# Mutating a minibinder against 6-carboxy-5,6,7,8-tetrahydropterin synthase

The target is bacterial 6-carboxy-5,6,7,8-tetrahydropterin synthase: MTVIHDATNTGGQIVRVTATYSFEAAHFLPKVPEGHKCRRLHGHNYRVDVTVAGGLDARGFVLDYAELDAVVQPIIDELDHRCLNDIPGLDNPTSEILALWLRDRIAKKAGAKPTIRVWETPRYLVEVA

The starting binder has 83 residues: GKYKMKLTEEAMELAKRLIKESGDPDKDSVMLPYTGKEIPGAEFQSIIYNEEDDSAFVVLSDKNNKVYGMFKAKADEEVEVLQ

The site centers on two target strands, Glu24 to Ala26 and His42 to Asn45. Around them lie Arg40 and Leu41, His81 to Cys83, and a loop carrying Thr121 and Arg123. All structures and binding effects here are computed, not measured. Each design modifies the best so far, called the incumbent.

## F57L+K63I

Binder Phe57, on strand 3, rests against target Glu24, Ala25, His81 and Arg82, while loop residue Lys63 grazes target Arg40. Judged against the start, F57L+K63I confers essentially no change in predicted binding, so the start remains the incumbent.

Leucine keeps Glu24 and His81, and isoleucine stays peripheral. Binder Met70 gains contact with target His81 and Cys83, perhaps compensating for the missing ring.

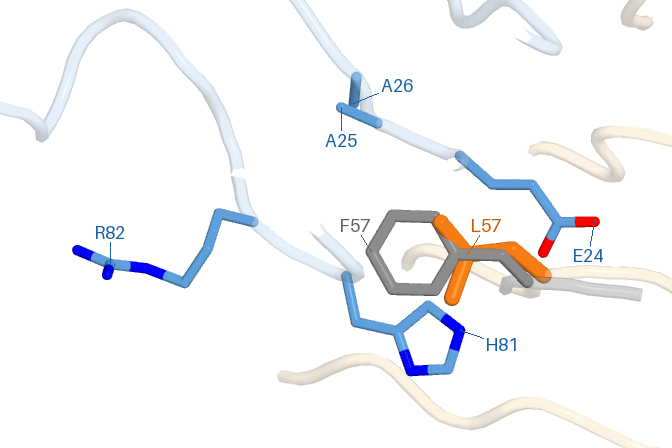
F57L, with the old side chain gray, the new one orange, and target residues including Glu24 and His81 blue. In every panel, a dashed line is a polar contact in that particular model; some don't hold up in repeat predictions, and the text doesn't count them.

## N50Y+F57R

Binder Asn50, on strand 2, hydrogen-bonds to target Glu24, which Phe57 also touches. Following N50Y+F57R, the target is expected to be bound far worse than by the incumbent.

No reliable pose emerges. Tyrosine may be too bulky, or arginine a poor substitute for the ring.

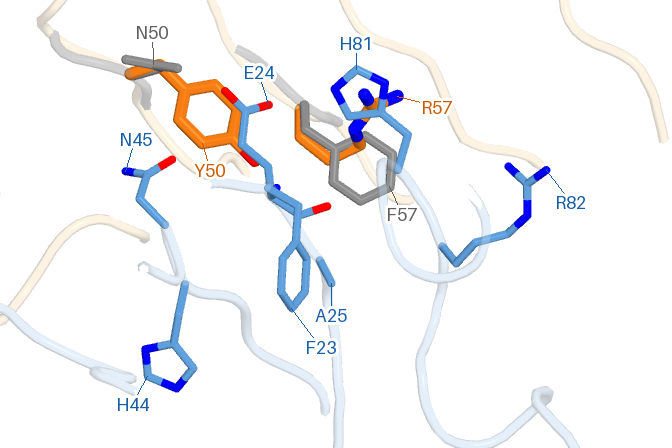
N50Y+F57R laid onto the earlier pose, near target Glu24, Asn45 and His81.

## V59F+K72Y

On binder strand 3, Val59 touches target Leu41. On strand 4, Lys72 forms a salt bridge with target Glu24 and leans on His81. Introduced into this binder, V59F+K72Y is a predicted setback.

Phe59 reaches further, to target Ala26 and His42, but binder Ser29, Phe57 and Val67 each lose some packing. Tyr72 keeps only His81. Crowding and the lost charge pair could both contribute.

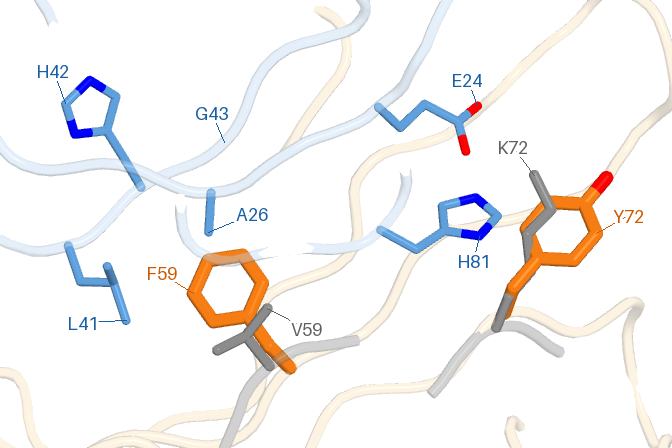
V59F+K72Y beside target Glu24, Leu41, His42 and His81.

## D28Q+M70V

Binder loop residue Asp28 hydrogen-bonds to the backbone of target Asn45, and Met70, on strand 4, lies against target Arg82. Judged against the incumbent, D28Q+M70V confers improved predicted binding and is carried forward.

The longer, neutral Gln28 keeps the backbone bond and adds packing and a hydrogen bond with target His44. Binder Asp24 also gains a salt bridge to target Lys37. Val70 only brushes His81, so glutamine seems the likelier contributor, though neither is tested alone.

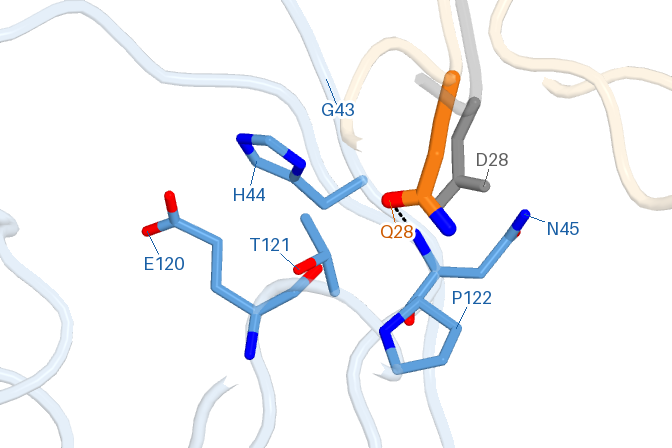
D28Q beside target His44 and Asn45.

## F57Q+N65V

Binder loop residue Asn65 contacts target Phe28 and Leu41 and hydrogen-bonds to the backbones of Arg39 and Leu41. Phe57 still covers its patch. Following F57Q+N65V, the target is expected to be bound far worse.

The complex cannot be placed with confidence. Removing an aromatic ring and a bonding amide plausibly loosens two anchors at once.

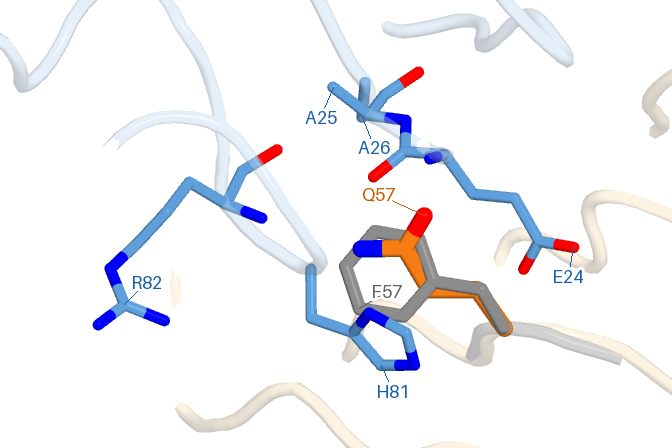
F57Q with target Glu24, Ala25, His81 and Arg82.

## I48Y+N50T

On binder strand 2, Ile48 sits against target Gly43 and His44, and Asn50 bonds to Glu24. In the model, I48Y+N50T is a large setback.

There is no dependable pose to interpret. Tyrosine may not fit so close to the target strand, and threonine may fall short of Glu24.

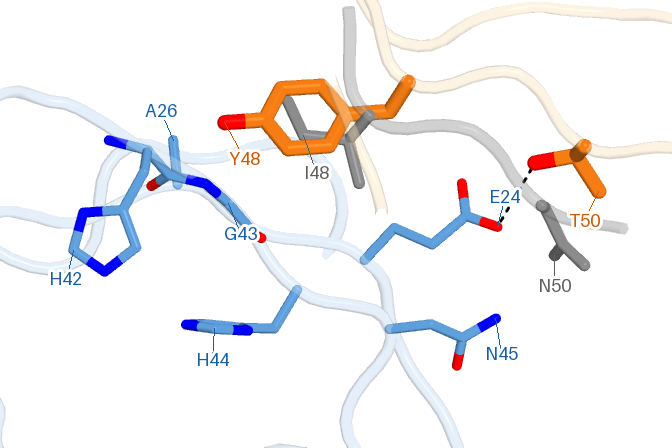
I48Y+N50T with target Glu24, Gly43 and His44.

## M31Q+D53E

Binder Met31, on strand 1, touches target Leu41, while loop residue Asp53 has no stable partner. M31Q+D53E confers improved computed binding and becomes part of the incumbent.

Gln31 trades nonpolar contact for a hydrogen bond to target Arg40. That may outweigh placing Glu53 near the similarly negative target Glu24, but the two effects are not separated.

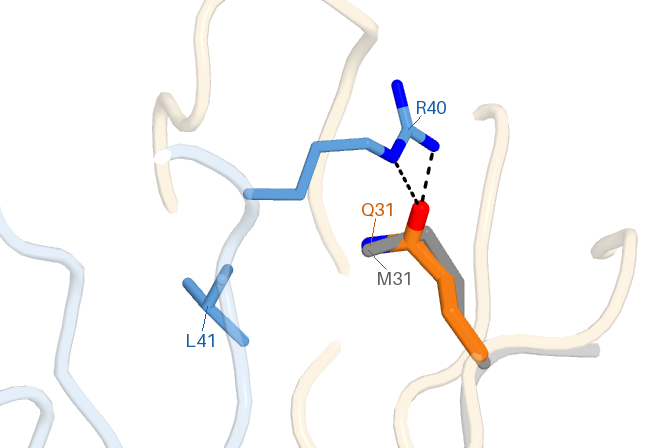
M31Q beside target Arg40 and Leu41.

## F57D+K72E

Binder Phe57 and Lys72 both engage target Glu24 and His81. Following F57D+K72E, the target is predicted to be bound worse than by the incumbent.

Both acids hydrogen-bond to His81, but the salt bridge and most of the ring's contacts disappear. Extra negative charge probably suits the neighborhood of Glu24 poorly.

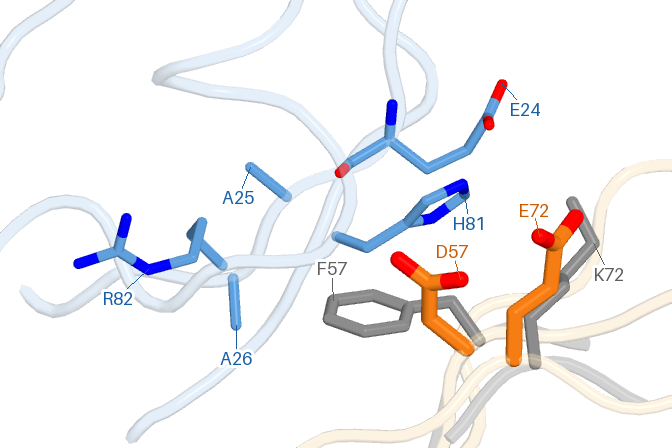
F57D+K72E near target Glu24, His81 and Arg82.

## F44Y+G69A

Binder Phe44, on strand 2, skims target Arg40, and Gly69, on strand 4, makes no lasting contact. F44Y+G69A is a neutral change for modelled binding and is not kept.

Both replacements stay just as uninvolved, consistent with positions outside the main interface.

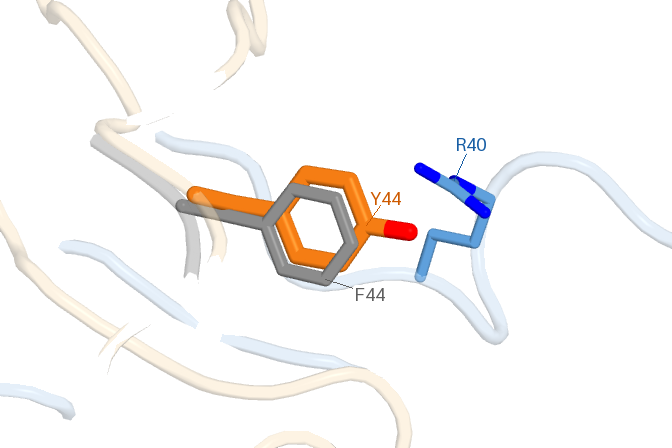
F44Y beside target Arg40.

## D24E+F57H

Binder loop residue Asp24 pairs with target Lys37, while Phe57 spans target Glu24, Ala25, His81 and Arg82. Against the incumbent, D24E+F57H confers greatly diminished predicted binding.

The Lys37 bridge survives. His57, however, loses Ala25 and Arg82, and binder Lys72 loses its bridge to target Glu24. Leucine shed the same packing without an overall penalty, so histidine's polarity or the broken bridge may matter more.

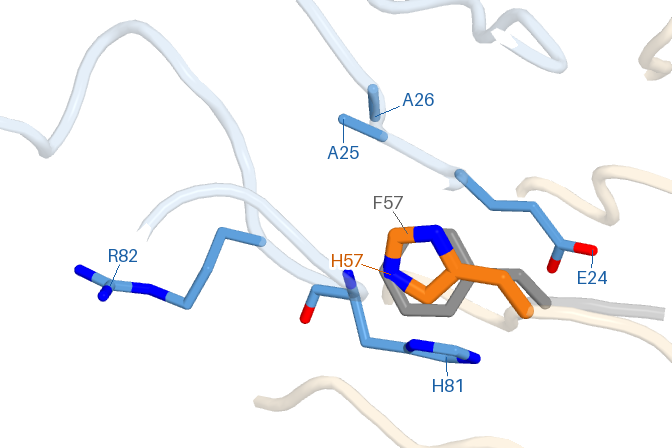
F57H with target Glu24, Ala25, His81 and Arg82.

## D24A+Q28R

Binder Asp24 holds target Lys37, and Gln28 bonds to target His44 and Asn45. Following D24A+Q28R, binding is expected to be worse.

Alanine cannot form the salt bridge, and arginine only grazes target Asn45 and Pro122. Binder Tyr49 also loses its backbone hydrogen bond to Asn45. This thinner polar network likely explains the decline.

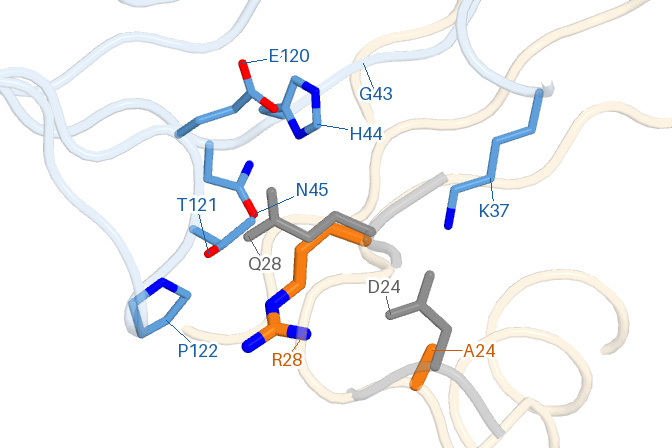
D24A+Q28R near target Lys37, His44 and Asn45.

## S46V+V70R

Binder Ser46, on strand 2, scarcely reaches target Leu41, and Val70 scarcely reaches His81. Introduced into this binder, S46V+V70R is a predicted improvement and is kept.

Val46 nestles against target Leu41 and His42. Arg70 hydrogen-bonds to the His81 backbone and lies along target Arg82 despite their shared charge. Engaging two marginal positions apparently outweighs the loss of binder Gln31's bond to Arg40.

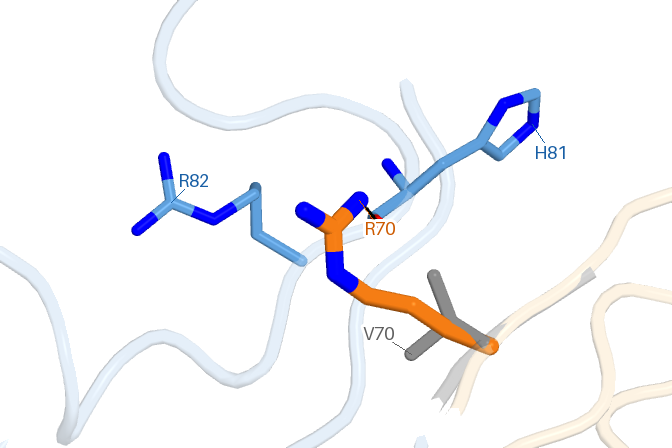
V70R beside target His81 and Arg82.

## M5Q+D54N

Neither binder Met5, in a loop, nor Asp54, on strand 3, consistently touches the target. Judged against the incumbent, M5Q+D54N confers diminished computed binding.

The replacements make no steady contact either, yet the salt bridges to target Lys37 and Glu24 vanish. Direct contacts do not explain why.

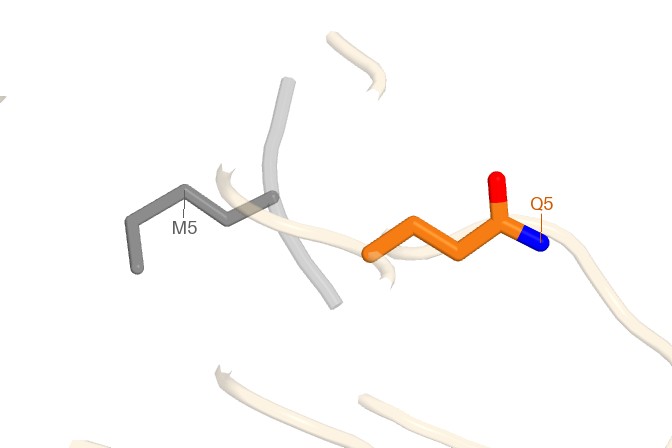
M5Q, with no target residue close enough to draw.

## N50L+E53K

Binder Asn50 bonds to target Glu24 and touches Asn45, while Glu53 sits near Glu24's like charge. Following N50L+E53K, the target is expected to be bound worse.

Leu50 makes only glancing contact, and Lys53 finds no partner. Losing the hydrogen bond probably costs more than easing the repulsion gains.

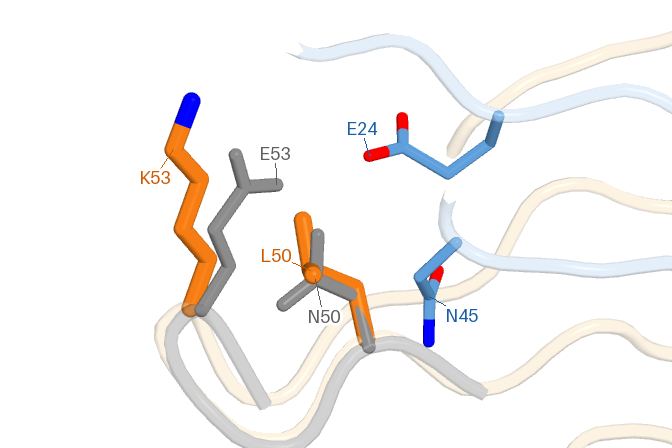
N50L+E53K near target Glu24 and Asn45.

## D26E+E53R

Binder loop residue Asp26 bonds to target Thr121, touches Tyr124 and pairs with Arg123. Glu53 again starts near target Glu24. D26E+E53R is a setback for predicted binding.

Glu26 keeps Thr121 and Tyr124 but loses the salt bridge, suggesting that length matters as well as charge. Arg53 stays unengaged, and binder Asn50 loses its bond to Glu24.

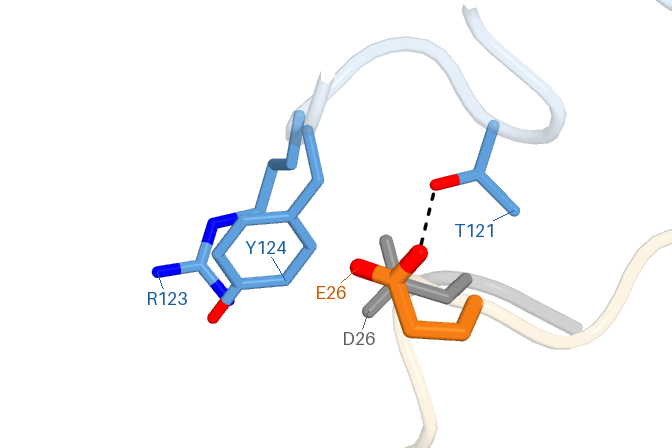
D26E beside target Thr121, Arg123 and Tyr124.

## V46Y+N65W

Binder Val46 contacts target Leu41 and His42, and Asn65 bonds to the target backbone at Arg39 and Leu41. V46Y+N65W confers sharply diminished modelled binding.

Tryptophan packs broadly but makes neither hydrogen bond. Tyr46 loses His42, and binder Val59 loses Leu41. Bulk seems a poor replacement for a close fit here.

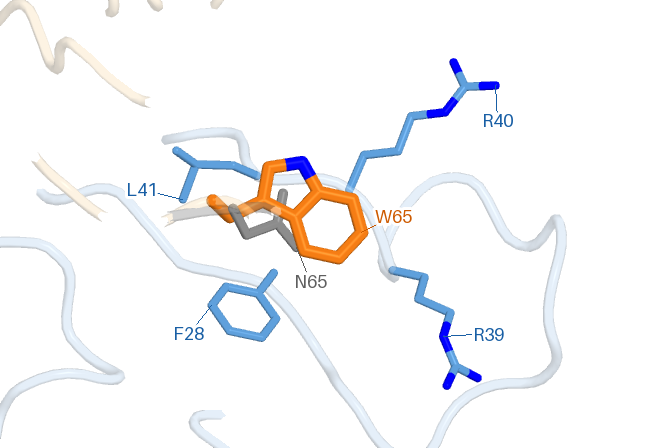
N65W with target Phe28, Arg39, Arg40 and Leu41.

## F57M+R70K

Binder Phe57 occupies its usual patch, and Arg70 bonds to the backbone of target His81. Following F57M+R70K, the target is predicted to be bound far worse.

Methionine touches the same residues as the ring, while lysine packs against His81 and Arg82 without the hydrogen bond. That loss and methionine's flexibility may contribute, but the contacts hardly explain so large a drop.

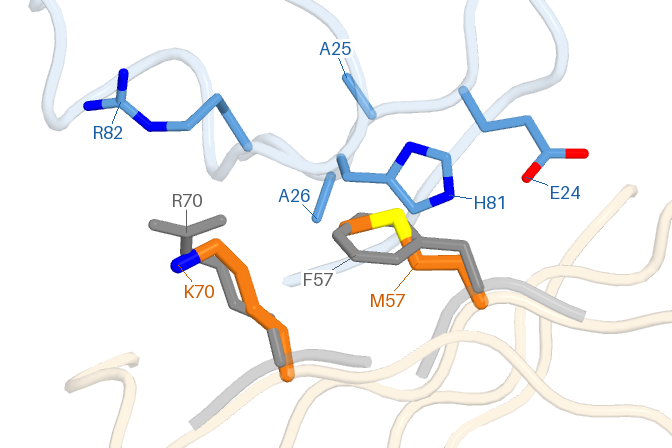
F57M+R70K near target Glu24, His81 and Arg82.

## What this target wants

The best design carries D28Q+M31Q+S46V+D53E+M70R: GKYKMKLTEEAMELAKRLIKESGDPDKQSVQLPYTGKEIPGAEFQVIIYNEEEDSAFVVLSDKNNKVYGRFKAKADEEVEVLQ

It is predicted to bind far better than the start, with a confidently modelled interface.

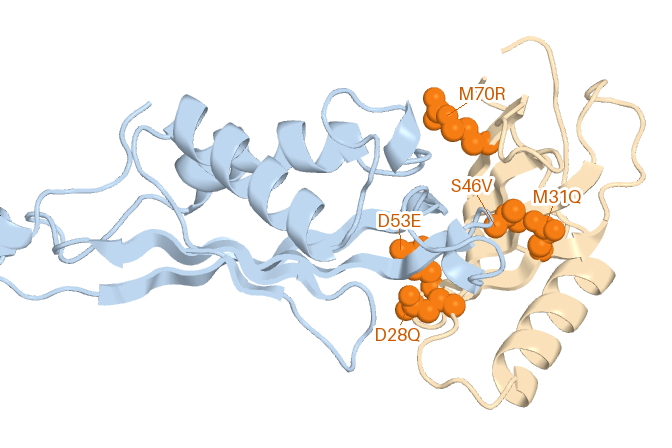
The final complex, with the target pale blue, the binder pale orange and side chains that differ from the start as orange spheres.

The predictions favor compact nonpolar side chains at binder positions 46, 48 and 59, against target Leu41 to His44. Phenylalanine suits position 57, where only the leucine design holds level. Because mutations come in pairs, these individual preferences are inferences.

Around that center, the models favor polar groups with suitable reach. Binder Gln28, Asn50 and Asn65 offer amides to target His44, Glu24 and the backbone at Arg39 and Leu41, respectively, while Arg70 bonds to the His81 backbone. Binder Asp24, Asp26 and Lys72 pair with target Lys37, Arg123 and Glu24.

The predictions disfavor designs with large aromatics at binder positions 46, 48, 50, 59 or 65, polar residues at 57, and even conservative swaps that give up the salt bridge at 26 or the backbone bond at 70.